Target, a phytase-like domain-containing protein from Pseudomonadota: MGRHNPLLPLESADHAIGDFNLIGGTRGLIIERDSRQGDPREAWADNPAEFKRIYLIDLDRTDEQGVLEKIAYIDLMNIQDPDGIAPRGTVNGIFNFPFVTIENVDRVDESTIVVANDNNYPFSIGRQQGRADDNELILLDVEDFLNAQ

Starting minibinder: MLLKIIIYFDPDDGTIYINEFDPNSPRSRRLSTYKIPPEFKNSKRLEKKLEKLIIENGLDVLLKKIGD

Modelled complex:
């Protein structure tokens, strides 16, 4: 039985895939993101980021047309940072990742993933008005997500 | 989901900053700072190189390589 080439269904035609990595067997992580930048909680961002997600998928879990099931997702616009360890991007304990290009996702261990932006220096401004973006790498505790069935 | 560690690279000051959450202490942020070595500052896809080092070697090894 030949295997179909799987397809990721985008939630909007204007979205892009940022990265894809297998994390064991046929299970994988994949980034879907809009092409916007800027924190929607800040007034300066005219067309702020709205959609930045990482999906858990399995290459063996497709419909008849080879369309991948999105088993679970995490929302990079809604990350818990209760102690405010981020220097920027946390409002009321919620950190976001509002960069135009989110380029890296991979599994670090059984409960941890790493996510990183490409800062497009000096052009992209995702976090602070008038300040060119840093490169940020974040390690997230996501055990339930990684184990979702 | 919880932000455990943030590594950020300020291209204007050439410094790598690392902050982490320690679940055993409610004020457990730990700041480490390192200058970006010249070979990393001009590297294309710096984020991918650092991700690879974290995956292959762990964060402690990355900090040693960056700090030297």
């Amino acid at each position: 039985m030949g295997r179909h080439n799987p397809l990721l269904p985008l939630e909007s035609a204007d979205h892009a895939i940022g990265d894809f990595n297998l994390i064991g067997g046929t299970r994988g992580l994949i980034i879907e993101r809009d092409s916007r930048q800027g924190d929607p909680r800040e007034a300066w961002a005219d067309n702020p980021a709205e959609f930045k997600r990482i999906y858990l998928i399995d290459l063996d879990r497709t419909d008849e047309q080879g369309v991948l099931e999105k088993i679970a997702y995490i929302d990079l616009m809604n990350i818990q940072d209760p102690d405010g360890i981020a220097p920027r991007g946390t409002v009321n304990g919620i950190f976001n990742f509002p960069f135009v290009t989110i380029e890296n996702v991979d599994r670090v261990d059984e409960s941890t993933i790493v996510v990183a932006n490409d800062n497009n220096y000096p052009f992209s401004i995702g976090r602070q008005q008038g300040r060119a973006d840093d490169n940020e790498l974040i390690l997230l505790d996501v055990e339930d997500f990684l184990n979702a069935q | 989901m919880l932000l455990k560690i943030i590594i950020y690279f300020d291209p204007d000051d050439g410094t790598i900053y690392i902050n982490e959450f320690d679940p055993n202490s409610p004020r457990s942020r730990r700041l480490s700072t390192y200058k970006i070595p010249p070979e990393f500052k001009n590297s294309k896809r710096l984020e991918k190189k650092l991700e690879k080092l974290i995956i292959e070697n762990g964060l402690d090894v990355l900090l040693k390589k960056i700090g030297d």

All structures and binding outcomes here were computed, not measured.

Predicted binding dropped when the first step made the change I5->F in the binder's first strand. Both residues hydrogen bonded backbone to backbone with target L139 and packed against it, so the contacts left the drop unexplained. The ring may have been too bulky. The starting design remained the parent sequence.

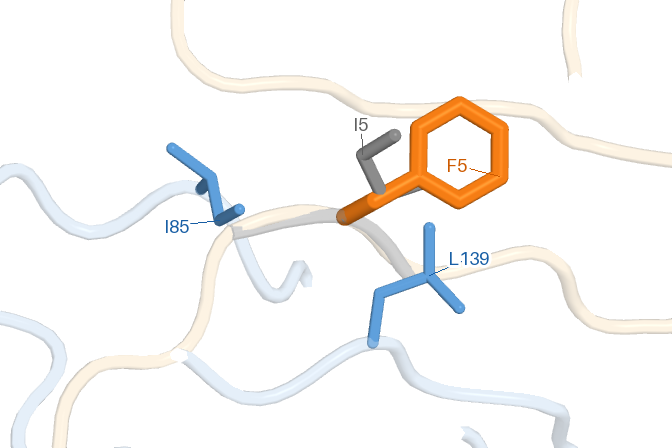
I5->F beside target I85 and L139, with the old side chain gray, the new one orange and target residues blue. Only one of the repeated predictions is pictured each time, with dashes for its possible hydrogen bonds; the text follows the consensus of the predictions, so the two can differ.

Following E47->D in the first helix, the binder was predicted to bind as tightly as the parent sequence. E47 had rested against target N117 and D118, close to the latter's like charge, whereas the shorter D47 only grazed target N135. Lost packing and eased repulsion may have cancelled out. The change was not kept.

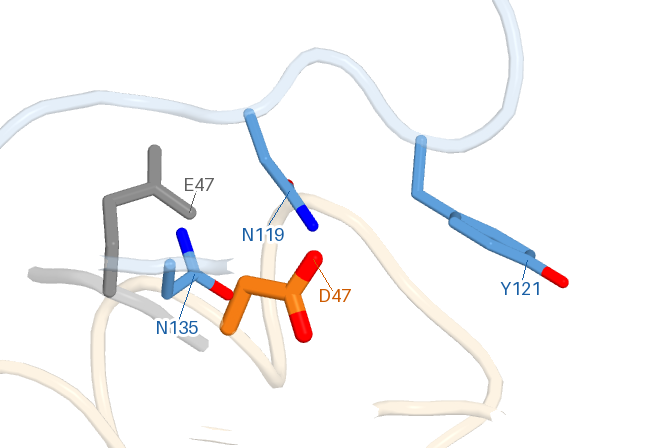
E47->D near target N119, Y121 and N135, with the old binder laid onto the new pose.

The variant with N19->Y and E51->I was judged an improved binder in the predictions. In the second strand, Y19 traded the asparagine's hydrogen bond to the backbone of target I85 for packing against target P87. In the first helix, I51 lost the glutamate's hydrogen bond to target N104 but still lay against N104 and V114, and also reached L137. Removing an acid from beside target D106 plausibly helped, though neither change was tested alone. Both entered the parent sequence.

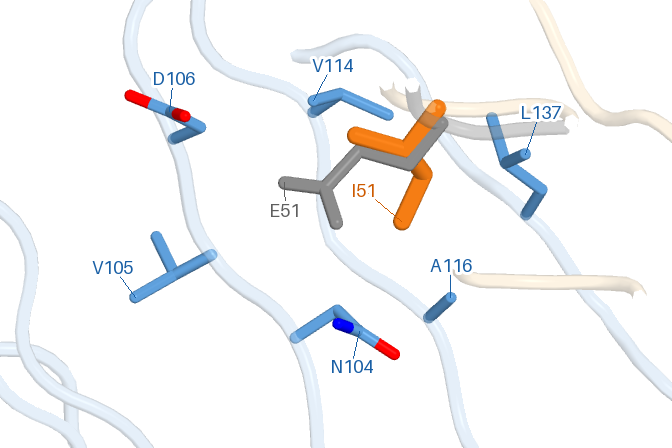
E51->I among target N104, V105, D106, V114, A116 and L137.

Given Y8->F and R29->Y, computed binding stayed level. F8, in the first strand, touched target P87, R88, D134 and E136 just as the tyrosine had, suggesting that the hydroxyl mattered little. Y29, in the third strand, stayed against target I85 but lost the arginine's hydrogen bond to the backbone of target G84. Neither change was retained.

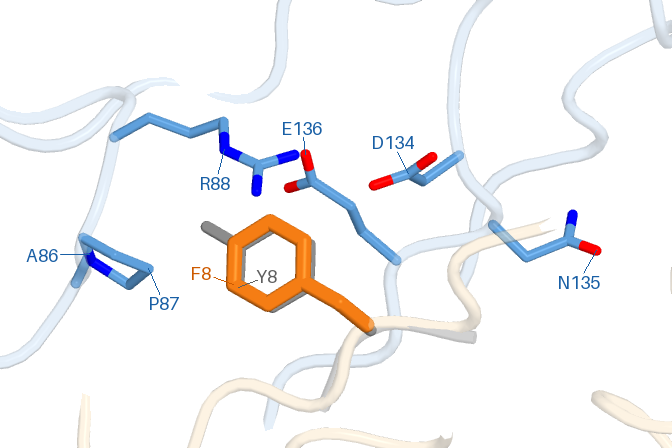
Y8->F with target A86, P87, R88, D134, N135 and E136.

After I16->L and E47->Q, the binder was expected to hold the target about as tightly as before. Position 16, in the second strand, had no lasting target contact with either residue. Q47 still met target A116 and added a hydrogen bond to the backbone of target N117, with no evident benefit. The parent sequence stood.

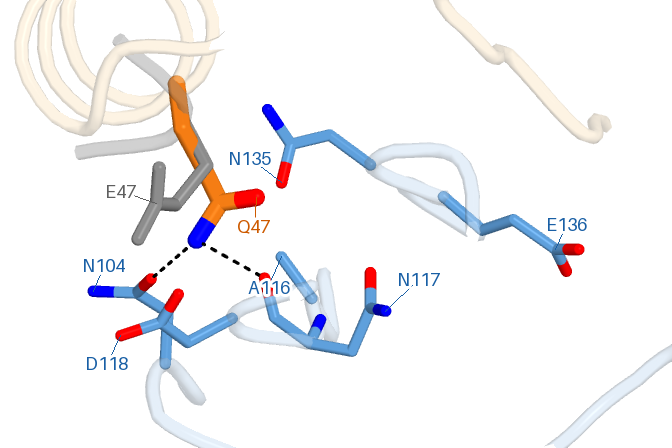
E47->Q with target N104, A116, N117, D118, N135 and E136.

For E20->D with I54->V, the predicted verdict was an impaired binder. Either acid at position 20 only brushed target I85. In the first helix, however, I54 had packed against target V108 and L137, and the shorter valine held neither. That lost hydrophobic contact was the likelier cause, and the pair was discarded.

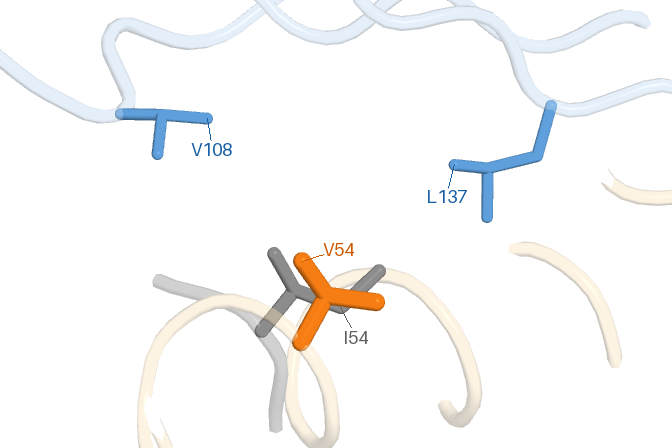
I54->V beside target V108 and L137.

Predicted binding rose with D10->N, in the loop after the first strand. D10 had sat close to another negative charge, target D134. The neutral N10 hydrogen bonded to that aspartate and packed against target Y121. An amide is about the size of the acid but can donate a hydrogen bond, so it probably turned a repulsion into an attraction. This single change joined the parent sequence.

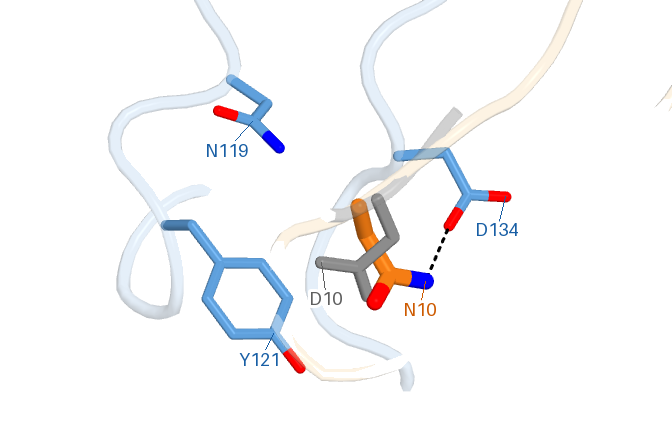
D10->N with target N119, Y121 and D134.

Following E20->N and L59->V, modelled binding was as tight as that of the parent sequence. Position 20 still only skimmed target I85. In the second helix, V59 settled against target L139, which the leucine had scarcely reached, but this brought no clear gain. Neither change was carried forward.

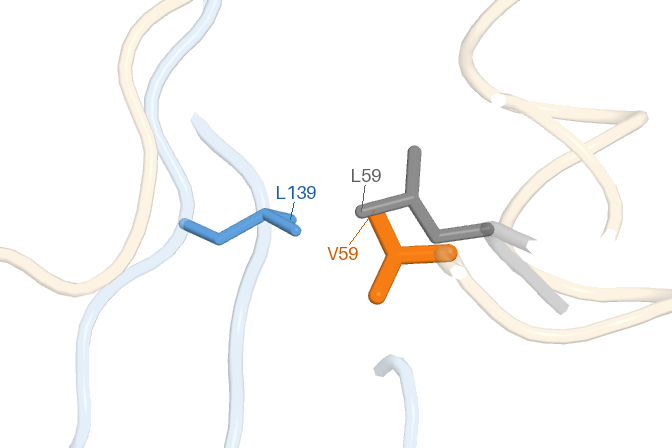
L59->V beside target L139.

The next step, F9->Y with I51->R, gave a predicted impaired binder. Y9 kept the phenylalanine's packing and backbone hydrogen bond with target N135. R51 stayed against target N104 and V114 but lost L137, and formed no salt bridge with nearby D106. Binder N10 and P11 also lost their packing on target Y121. Position 51 seemed to suit a hydrophobic residue better than either charge, although Y9 may have shared the blame. Both changes were rejected.

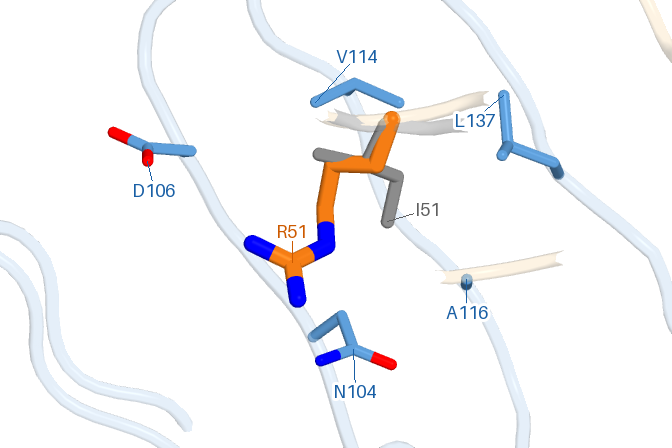
I51->R among target N104, D106, V114, A116 and L137.

Given L3->F and R27->Y, computed binding dropped. Loop position 27 hardly touched target D83 before or after. In the first strand, F3 kept the leucine's contacts with target D81, I85, F95 and I138 and added I79 and A86. However, binder M1 lost its backbone hydrogen bond to target Q80, and binder L2 its packing there. The larger ring may have pried the end of the strand loose. The parent sequence was unchanged.

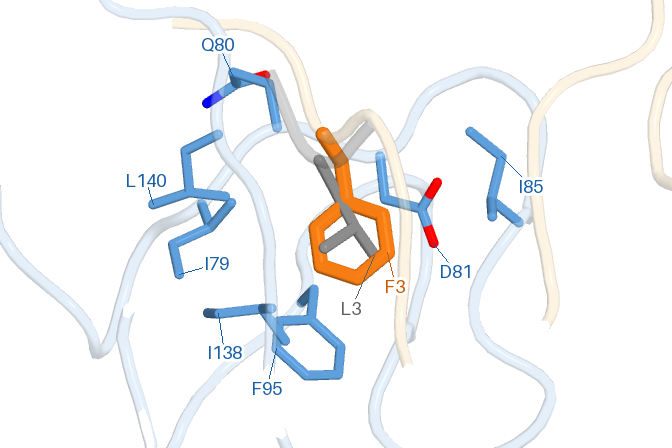
L3->F among target I79, Q80, D81, I85, F95, I138 and L140.

Following I5->V and Y8->E, the binder was predicted to bind more tightly. V5 preserved the packing and backbone hydrogen bond with target L139 using a smaller, strand-favoring side chain. E8 still lay against target P87 and D134 and formed a salt bridge with target R88, though it also brought its charge near target D134 and E136. Binder N10 gained packing on D134, and binder K44 a salt bridge with target D118. The credit could not be divided, and both changes passed into the parent sequence.

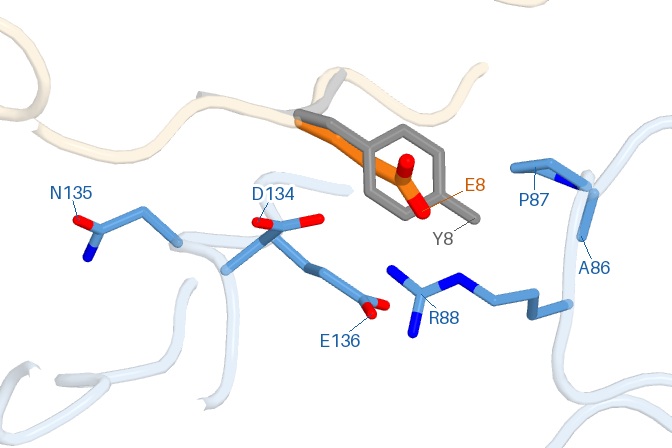
Y8->E with target A86, P87, R88, D134, N135 and E136.

With E8->Y and F9->Y, the computed verdict was an impaired binder. The restored tyrosine at position 8 packed against target R88 in place of the salt bridge, while Y9 met target N135 as F9 had. Binder N10 lost its hydrogen bond to target D134 and its packing on Y121. F9->Y had now twice accompanied a loss, though never alone. The pair was set aside.

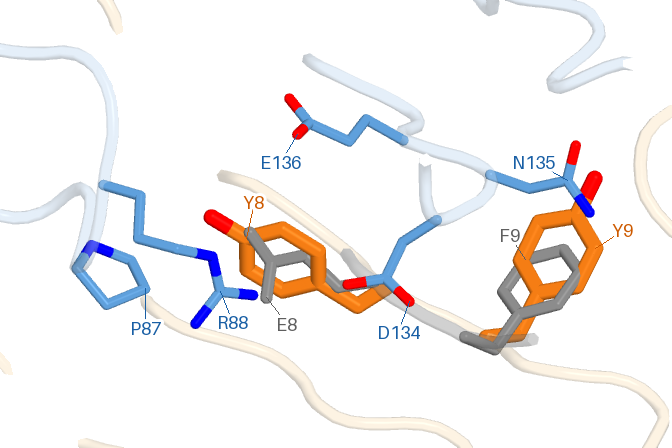
E8->Y, made together with F9->Y, beside target P87, R88, D134, N135 and E136.

Predicted binding fell with E8->Y and Y17->E. Position 17, in the second strand, made no sustained target contact in either form. Y8 again removed the salt bridge to target R88, and binder N10 again lost its hydrogen bond to target D134. The repetition pointed to tyrosine fitting position 8 less well than glutamate in this background. Neither change was kept.

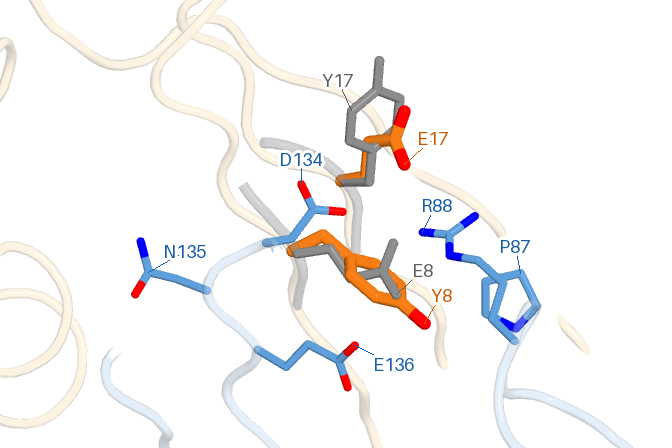
E8->Y, made together with Y17->E, beside target P87, R88, D134, N135 and E136.

After I7->L and E47->Y, the binder was expected to bind as tightly as the parent sequence. L7 kept the first strand's packing and backbone hydrogen bond with target L137. Y47 gave up the glutamate's contacts with target N104 and A116, instead hydrogen bonding to N117 and the backbone of E136 and resting against N135. Position 47 thus appeared to tolerate quite different side chains. The parent sequence was retained.

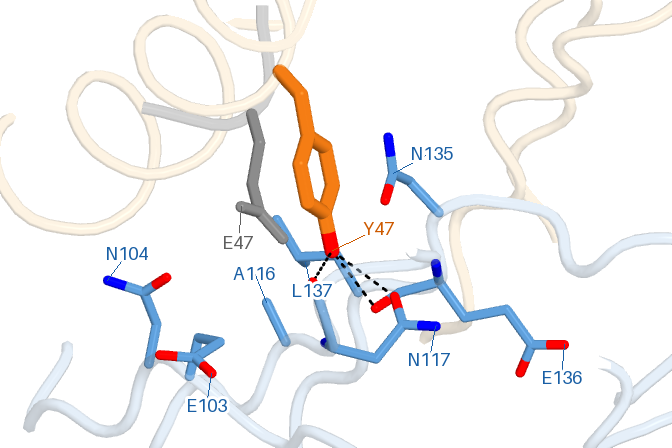
E47->Y with target E103, N104, A116, N117, N135, E136 and L137.

The variant with E8->A and R29->F came out as an equivalent binder in the predictions. A8 touched only target D134, shedding both the salt bridge to target R88 and the unfavorable closeness of like charges. F29 stayed against target I85 without the arginine's hydrogen bond to its backbone. The salt bridge therefore seemed dispensable, and glutamate's advantage at position 8 may have owed something to the absence of a ring. These changes were not adopted.

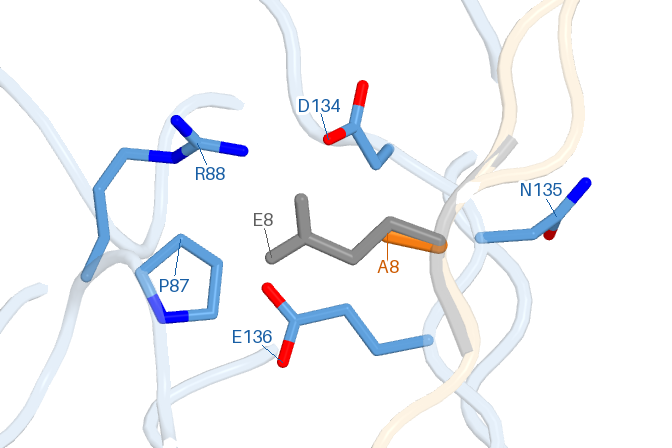
E8->A with target P87, R88, D134, N135 and E136.

Given S43->H and I54->Q, modelled binding dropped. Position 43, in the first helix, only grazed target N135 with either residue. I54 had packed against target V108 and L139, and the polar Q54 kept only L139. As with valine, losing V108 was the likely cost. The pair was discarded.

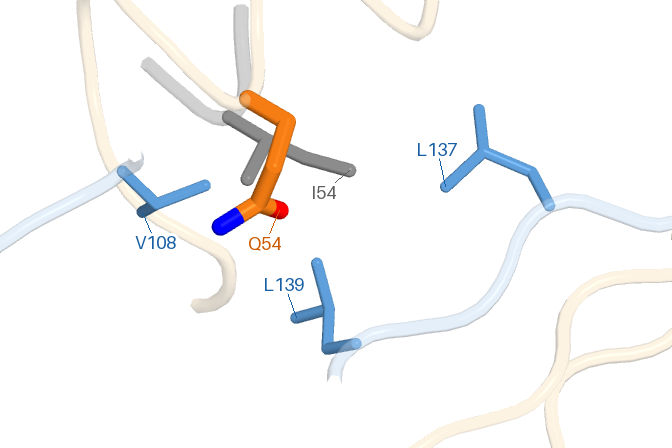
I54->Q beside target V108, L137 and L139.

The best design carried I5->V, Y8->E, D10->N, N19->Y and E51->I. It was predicted to bind far better than the starting design, with a confidently modelled interface.

Final sequence: MLLKVIIEFNPDDGTIYIYEFDPNSPRSRRLSTYKIPPEFKNSKRLEKKLIKLIIENGLDVLLKKIGD

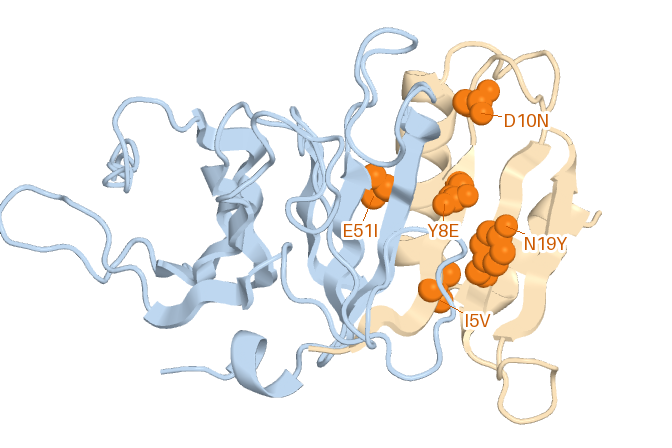
The whole final complex, with the target pale blue, the binder pale orange and side chains that differ from the start as orange spheres.

Overall, the predictions favored a binder whose first strand paired through its backbone with target Q80 and the stretch from N135 to D141. Along that strand they favored modest aliphatic side chains: leucine at position 3 against target I85, F95 and I138, and valine or isoleucine at position 5 against L139. Variants with phenylalanine at either position, or tyrosine at position 9, fared worse. Position 8, near target R88, did well with glutamate and appeared to accept alanine, but disfavored a return to tyrosine. The clearest single preference was for a neutral hydrogen bond donor, asparagine, over an acid at position 10 beside target D134.

On the first helix, the predictions favored isoleucine at positions 51 and 54, covering target V108, V114, L137 and L139. Charge at 51 and shorter or polar residues at 54 looked best avoided. Tyrosine at position 19, against target P87, belonged to a favored pair, though its own share was unknown. Positions 29 and 47 appeared tolerant, and extra contacts alone did not reliably improve predicted binding.